The target was an OmpH family outer membrane protein from an Alphaproteobacteria bacterium.

Target sequence: MKRTFGITCALVALLGASNANAFTMATVDMQRIMAEASAAKSAKLQLDSKLKEFQAQVKKTETELQKSDQELVKQRSLLSADVFKEKVQAFREKAANAQKDVGTKRMKLRQAFEASIGTIQARVITIITKMSQERNYDIVAPSAQLLYTKPSLDITNDVLQQLNKELPSMNVNVGG

Starting nanobody (the binder), numbered sequentially along the chain: EVQLVESGGGLVQAGGSLRLSCVASGITLSGARLAWYRQPPGNERDWVATIRFLSITYADSVKGRFTVSRDNAKNTLYLQMNSLEPEDTATYYCWDGYEDIWGQGTLVTVSS

In silico complex, binder last:
Amino acid sequence: MKRTFGITCALVALLGASNANAFTMATVDMQRIMAEASAAKSAKLQLDSKLKEFQAQVKKTETELQKSDQELVKQRSLLSADVFKEKVQAFREKAANAQKDVGTKRMKLRQAFEASIGTIQARVITIITKMSQERNYDIVAPSAQLLYTKPSLDITNDVLQQLNKELPSMNVNVGG
Amino acid sequence: EVQLVESGGGLVQAGGSLRLSCVASGITLSGARLAWYRQPPGNERDWVATIRFLSITYADSVKGRFTVSRDNAKNTLYLQMNSLEPEDTATYYCWDGYEDIWGQGTLVTVSS
Repeated sequence: MKRTFGITCALVALLGASNANAFTMATVDMQRIMAEASAAKSAKLQLDSKLKEFQAQVKKTETELQKSDQELVKQRSLLSADVFKEKVQAFREKAANAQKDVGTKRMKLRQAFEASIGTIQARVITIITKMSQERNYDIVAPSAQLLYTKPSLDITNDVLQQLNKELPSMNVNVGG
Repeated sequence: EVQLVESGGGLVQAGGSLRLSCVASGITLSGARLAWYRQPPGNERDWVATIRFLSITYADSVKGRFTVSRDNAKNTLYLQMNSLEPEDTATYYCWDGYEDIWGQGTLVTVSS
């Protein structure tokens, strides 16, 4: 009678082994990490400054080219055909060089932005991978793809704190 | 000598799309001031779009439907025409704004 309960208590100890099928996951709000990370704020300030400088240079160049274009149009009837053709050719070369320079700078800013995001994301993935190994997560999912996440699954604050410790700032290099 | 050669015209149904090409010679496209014009049957030429330096401008009647682009390696200007309407039926011309040179034109017919 009570001896059968003693065997049942041993079988309850074996139920602990059946928990090997437990599935464990966490969630991360990647958008919040990118908005709040110290490295992201550091990169954003530098990229915003470079973007503002680039936009000012483009505006200045466009204004100068428009002024030169308007002067050429006025000179068409005042100059000989040969002199006008030479001035048009010189202006076309100036405009072509300006277009090339603007295109190069735009590309370098885009590359710097992409590289900055890539650096932070790579560090976040490394941090998440280490936390998952330590905490036995089977999956870490981005919160943006989920309709609901139980708050206890959300490790965003933990990831963000570790990221700020490992990467408190970063340098943005816009080549050229 | 500047030469402009348009191509890509044809018959298309309303709501359809076409892409026109203007191949330039005698100039480098990256420094050019070029425009698209169109001439509807029995009417005068209407301005469509201008490309110059760092900017492209469009006539109000084509904004949002037409897009100008260029391929500097091929020295070619493109006009992508979407959501075509019978009112877009015209001969389309490429124009050099400095030397006042026109291409031969390419006919676009939009059927209802």

All structures and binding changes reported here were predicted by computation, and none was observed experimentally.

## Mutant 1: Leu54Tyr

Leu54Tyr placed an aromatic ring and a hydroxyl in the binder's CDR2. Leu54 had no assignable contacts, because the starting design, which served as the first template, could not be placed reliably on the target. The predicted hold on the target was neither tighter nor looser. The mutant's position was equally uncertain, and the template was kept.

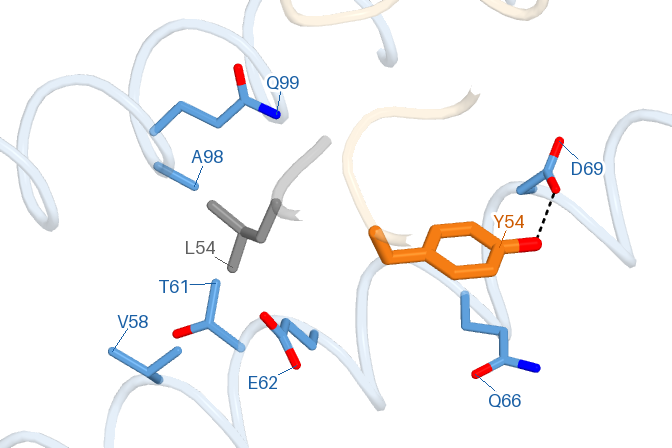
Leu54Tyr near target Val58, Thr61, Glu62 and Gln99, with the old side chain in gray, the new one in orange and target residues in blue. Dashes in these pictures mark polar contacts in a single prediction; the description keeps to bonds found in a majority of the models.

## Mutant 2: Gly97Leu

Gly97Leu added a branched, nonpolar side chain in CDR3, where the glycine had no established partner. Following the substitution, the complex showed essentially unchanged predicted binding. No dependable binding orientation emerged, and Gly97 was retained.

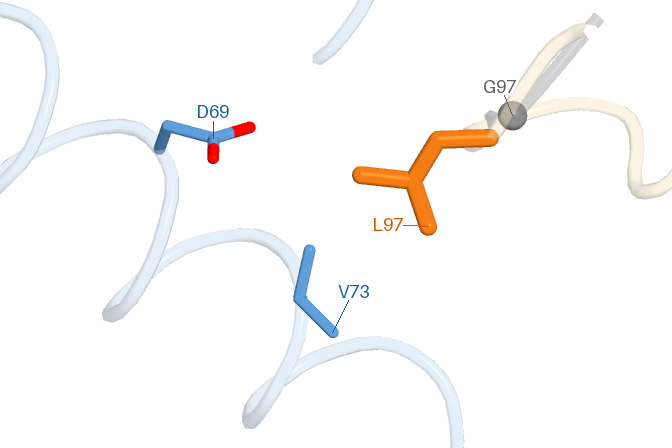
Gly97Leu beside target Asp69 and Val73.

## Mutant 3: Ile27Leu

Ile27Leu moved the branch point of a hydrophobic CDR1 side chain whose contacts were unknown. Placed in the template, it left computed binding about where it was. The binder still had no well-defined place on the target, and the substitution was dropped.

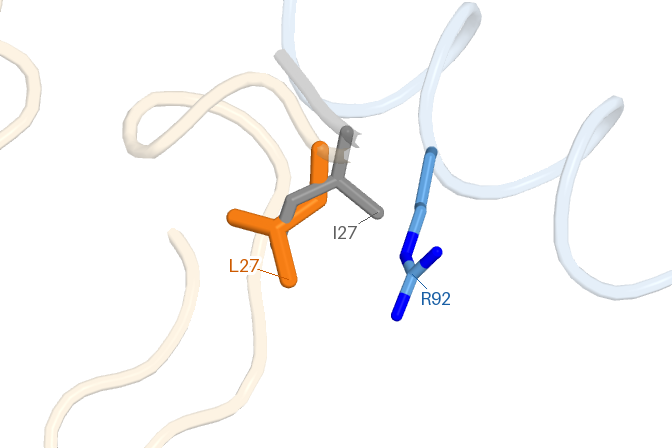
Ile27Leu near target Arg92.

## Mutant 4: Asp96Asn

Asp96Asn removed a negative charge from CDR3 while preserving side-chain size. No contacts could be assigned to Asp96. In predicted binding, the mutant roughly matched the template. With neither complex reliably modelled, the comparison said little about the value of the charge, and Asp96 stayed.

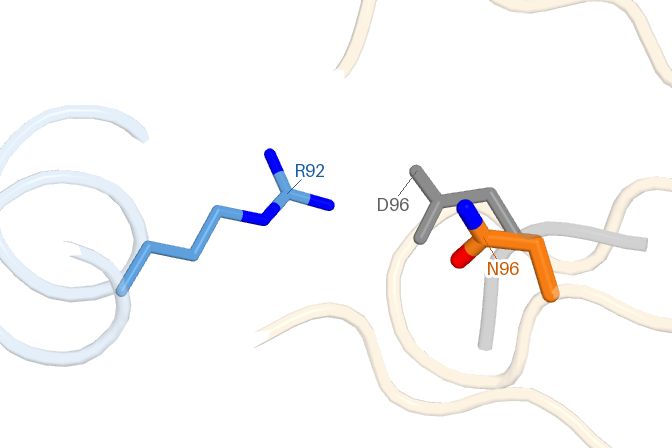
Asp96Asn near target Arg92.

## Mutant 5: Ser55Lys

Ser55Lys replaced a small polar CDR2 residue, of undetermined contacts, with a long, positively charged one. It rendered the binder no more or less sticky toward the target in the prediction. The arrangement of the complex remained unresolved, and the lysine was not adopted.

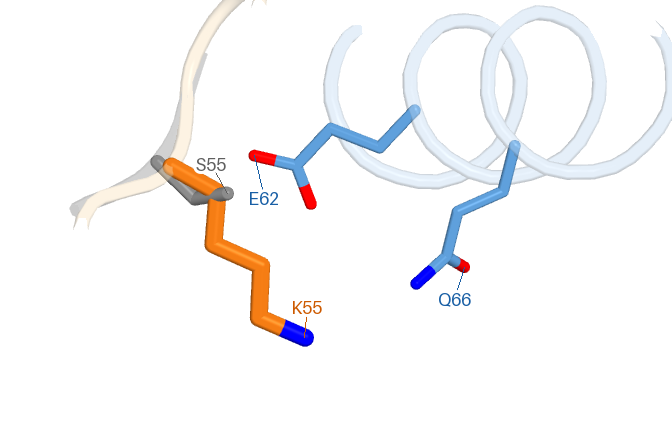
Ser55Lys near target Glu62 and Gln66.

## Mutant 6: Ser30Leu

The next substitution, Ser30Leu, made CDR1 more hydrophobic at a position with no known partner. It did not appreciably change predicted binding. The added nonpolar surface did not settle the binder on a site, and the starting design remained the template.

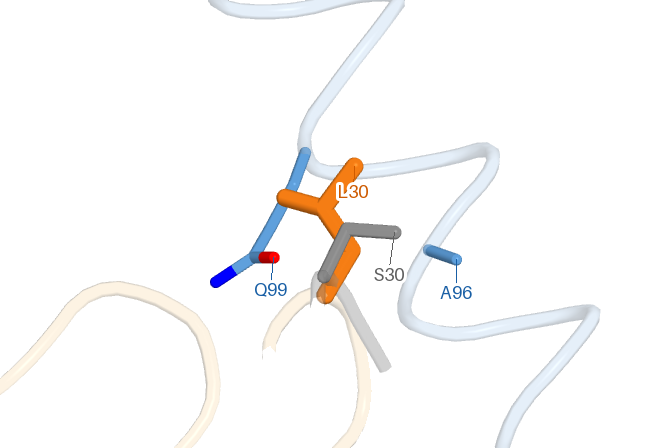
Ser30Leu near target Ala96 and Gln99.

## Mutant 7: Tyr98Phe

Tyr98Phe removed the hydroxyl from an aromatic CDR3 residue that had no assignable contacts. The predicted hold on the target became tighter, and the mutant became the template.

The binder now took up a defined position on a helical region of the target, with its Phe98 against target Leu72, Val73, Phe84 and Val88. These side chains formed a nonpolar patch. Burying a hydroxyl without a hydrogen-bond partner is costly, which may explain why phenylalanine was accommodated better than tyrosine.

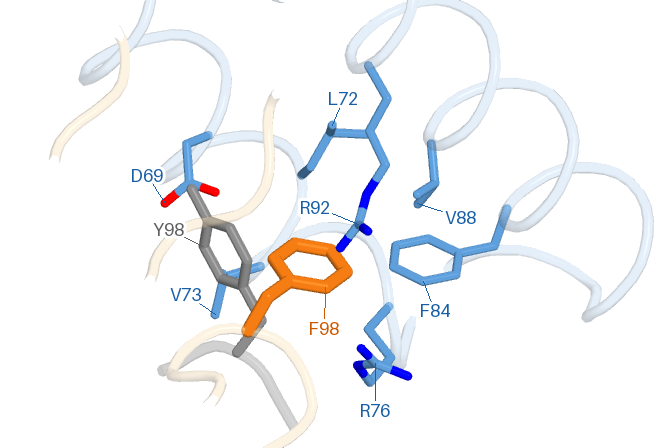
Tyr98Phe among target Leu72, Val73, Phe84 and Val88, with the previous binder superimposed on the new pose.

## Mutant 8: Arg52Gly + Phe98Leu + Glu99Ile

This mutant combined Arg52Gly in CDR2 with Phe98Leu + Glu99Ile in CDR3. In the template, binder Arg52 lay against target Glu62, Phe98 covered the nonpolar patch, and Glu99 formed a salt bridge with target Arg76. Following the three substitutions, the complex showed improved predicted binding, and all were carried forward.

Gly52 only grazed target Gln99. Leu98 kept the contacts with target Leu72, Val73, Phe84 and Val88 and added a backbone hydrogen bond to Arg76, while Ile99 gave up the salt bridge and rested on target Val88. Elsewhere, binder Ala32 and Phe53 gained packing on target Arg92 and Ala95, respectively, and binder Asp96 formed a salt bridge with Arg92. Binder Ser30 lost contact with target Ala96, and binder Leu54 with target Leu65 and Ala98. The loops appeared to have reseated, perhaps fitting the patch better, but this comparison could not credit any single substitution.

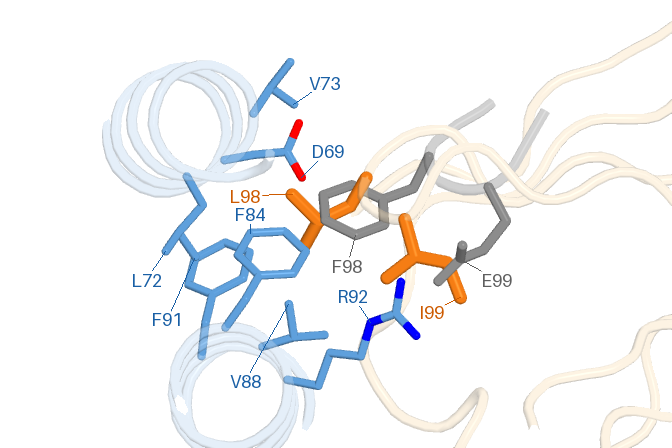
Phe98Leu + Glu99Ile near target Leu72, Val73, Phe84, Val88 and Phe91.

## Mutant 9: Ser55Thr

Ser55Thr added a methyl group to a CDR2 residue that was hydrogen-bonded to target Glu62. In the template, it left computed binding largely where it was. Thr55 made a backbone hydrogen bond to Glu62 and packed against it, as did binder Phe53, but binder Thr28 lost its backbone hydrogen bond to target Arg92. The gains and the loss may have cancelled, and Ser55 was kept.

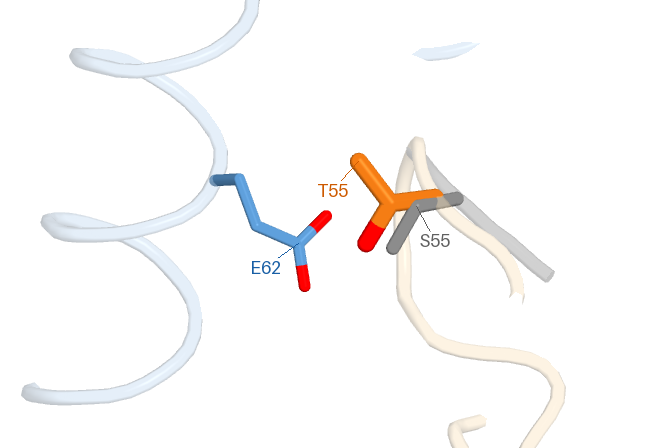
Ser55Thr beside target Glu62.

## Mutant 10: Ile99Leu

Ile99Leu reshaped the CDR3 side chain that rested on target Val88. The mutant was on a par with the template in predicted binding. Leu99 reached target Phe84 as well as Val88, and binder Ile27 met target Gln89, but the backbone hydrogen bond between binder Gly97 and target Arg76 disappeared. This edge of the patch seemed to accept either aliphatic shape, and Ile99 was retained.

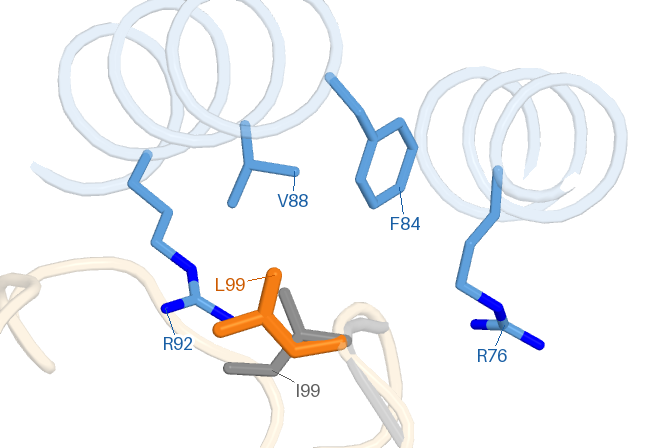
Ile99Leu near target Arg76, Phe84, Val88 and Arg92.

## Mutant 11: Thr28Leu

Thr28Leu put a larger, nonpolar side chain at a CDR1 position that made a backbone hydrogen bond to target Arg92. The binder was predicted to be about as sticky toward the target as before. Leu28 merely brushed Arg92, and the hydrogen bond between binder Ser55 and target Glu62 was also lost. Neither bond appeared essential, though the leucine offered no advantage and was not kept.

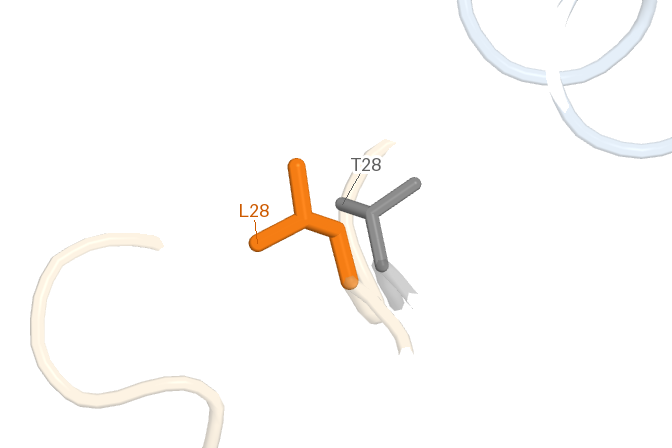
Thr28Leu, with no target residue close enough to be drawn.

## Mutant 12: Leu98Ile

Leu98Ile altered the branching of the CDR3 residue that packed against target Leu72, Val73, Phe84 and Val88 and made a backbone hydrogen bond to Arg76. The substitution hurt predicted binding and was discarded.

Ile98 kept Leu72, Val88 and the hydrogen bond and touched target Phe91, but it lost Val73 and Phe84. Binder Gly97 also lost its backbone hydrogen bond to target Arg76, while binder Gly31 gained one to target Gln99. Isoleucine branches closer to the backbone than leucine, which probably changed how the loop sat on the patch. Because the two residues are isomers, the result pointed to shape as a requirement beyond hydrophobicity.

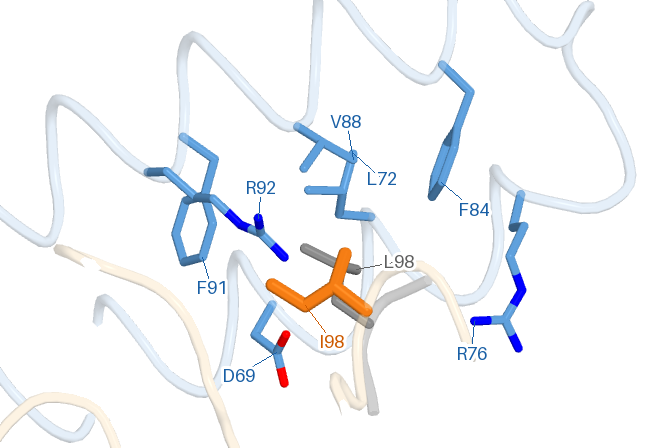
Leu98Ile among target Leu72, Phe84, Val88 and Phe91.

## Mutant 13: Ser30Thr

Ser30Thr slightly enlarged a CDR1 residue in marginal contact with target Arg92 and Ala96. The expected hold on the target was neither tighter nor looser. Thr30 made the same glancing contacts, suggesting that the position contributed little packing, and the template was unchanged.

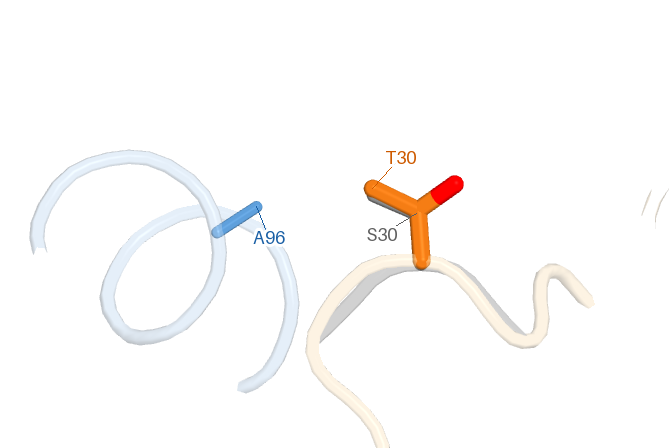
Ser30Thr near target Ala96.

## Mutant 14: Gly31Glu

Gly31Glu introduced an acidic side chain where CDR1 skimmed target Arg92, Ala95, Ala96 and Gln99. Following the substitution, the complex showed severely impaired predicted binding, and Gly31 was retained.

The mutant could no longer be positioned reliably, so the cause could not be read from its contacts. The loop may have passed too close to the target helix to fit a glutamate, or it may have needed a backbone conformation favored by glycine. The nearby positive charge of Arg92 evidently did not compensate.

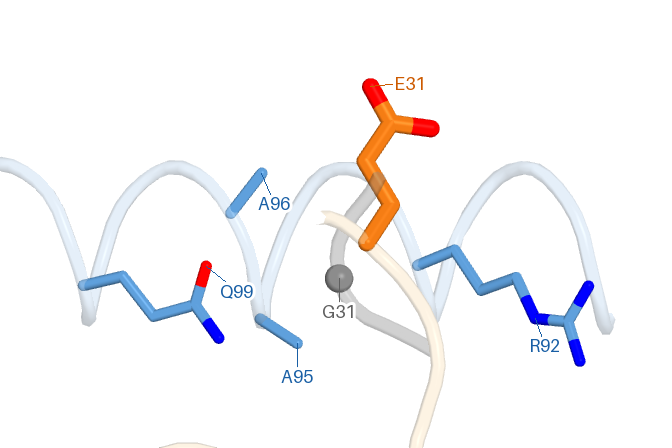
Gly31Glu facing target Arg92, Ala95, Ala96 and Gln99.

## Mutant 15: Leu54Phe

Leu54Phe enlarged the CDR2 side chain that lay against target Val58, Thr61, Glu62, Gln99 and Val102. Placed in the template, it shifted predicted binding favorably and was carried forward.

Phe54 preserved these contacts and extended to target Leu65 and Ala98, while binder Thr28 gained packing on target Arg92. The ring probably filled this second, partly nonpolar site more completely than leucine. Tyrosine had brought no benefit at this position, but it was tested in a binder with no settled orientation, so the difference could not be attributed to its hydroxyl.

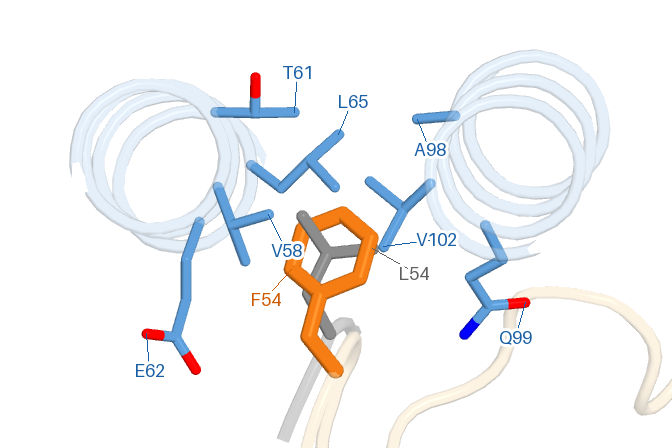
Leu54Phe among target Val58, Thr61, Glu62, Leu65, Ala98, Gln99 and Val102.

## Mutant 16: Arg33Tyr + Asp96Ile + Asp100Gln

Arg33Tyr + Asp96Ile + Asp100Gln neutralized three charged binder residues. Arg33 in CDR1 formed a salt bridge with target Asp69. In CDR3, Asp96 formed one with target Arg92, and Asp100 lay against target Arg76. The mutant fell far short of the template in predicted binding, and none of the substitutions was adopted.

No credible binding orientation remained. Loss of the complementary charges around the nonpolar patch was a plausible cause, although the bulkier side chains could also have disturbed the loops. The individual contributions could not be separated.

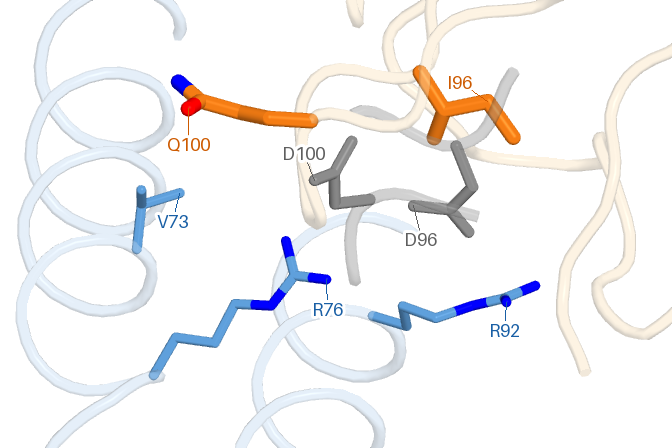
Asp96Ile + Asp100Gln near target Val73, Arg76 and Arg92.

## Mutant 17: Leu98Phe

Leu98Phe returned an aromatic ring to CDR3 position 98. In the current template, Leu98 contacted target Leu72, Val73, Phe84, Val88 and Phe91 and made a backbone hydrogen bond to Arg76. The substitution rendered the binder much less sticky toward the target in the prediction, and Leu98 was kept.

Phe98 retained the hydrogen bond and most of the packing, but lost Phe84 and pressed against the charged target Asp69. Binder Phe53 lost contact with Asp69, and binder Gly97 and Asp100 lost their interactions with target Arg76. The rigid ring probably displaced its neighbors. Thus, although phenylalanine had improved on tyrosine, leucine appeared to fit the patch better in this template.

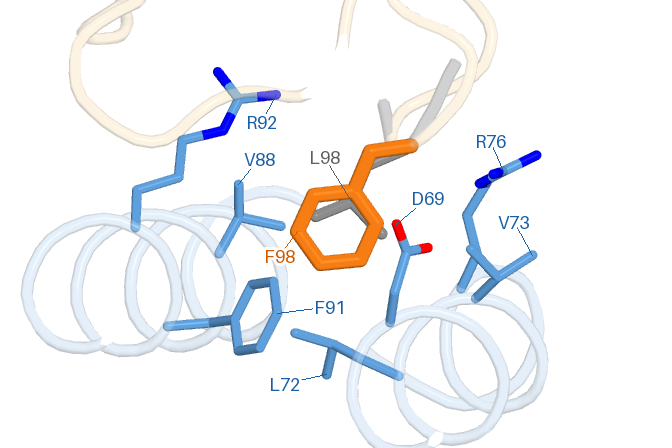
Leu98Phe among target Asp69, Leu72, Val73, Arg76, Val88 and Phe91.

## Final design and target preferences

The best design was mutant 15, which differed from the start by Arg52Gly + Leu54Phe + Tyr98Leu + Glu99Ile. Its predicted binding was far better than that of the starting design, although the interface was modelled with only moderate confidence.

Final sequence: EVQLVESGGGLVQAGGSLRLSCVASGITLSGARLAWYRQPPGNERDWVATIGFFSITYADSVKGRFTVSRDNAKNTLYLQMNSLEPEDTATYYCWDGLIDIWGQGTLVTVSS

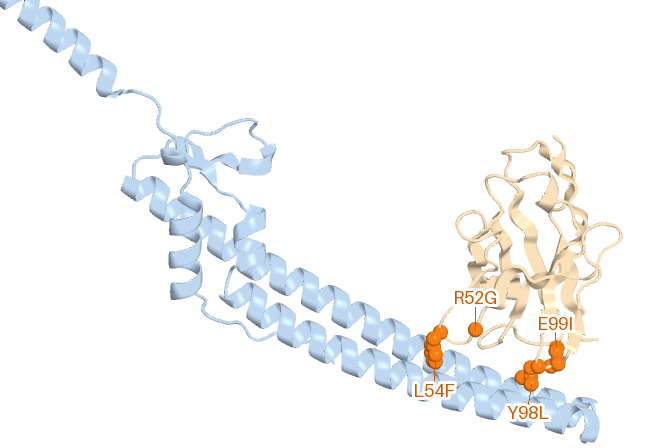
The whole final complex, with the target in pale blue, the binder in pale orange and the side chains that differ from the start as orange spheres.

The predictions favored a binder that filled two largely nonpolar sites on the target's helices. The patch of target Leu72, Val73, Phe84, Val88 and Phe91 was best served by leucine at binder position 98, with isoleucine or leucine beside it at 99. The site lined by target Val58, Thr61, Leu65, Ala98 and Val102 favored phenylalanine over leucine at binder position 54. Binder Phe53, which was never varied, lay between the sites against target Leu65, Phe91 and Ala95.

Around this core, the predictions supported keeping the charges of binder Arg33, Asp96 and Asp100 opposite target Asp69, Arg92 and Arg76, although these were tested only as a group once the binder was seated. Backbone hydrogen bonds tied binder Gly97 and Leu98 to target Arg76, and binder Gly26, Thr28 and Phe53 to target Lys85, Arg92 and Gln99, respectively. Binder positions 28, 30 and 55 tolerated the substitutions tried without gain. The predictions disfavored an aromatic or β-branched residue at binder position 98, glutamate in place of Gly31, and joint removal of the flanking charges.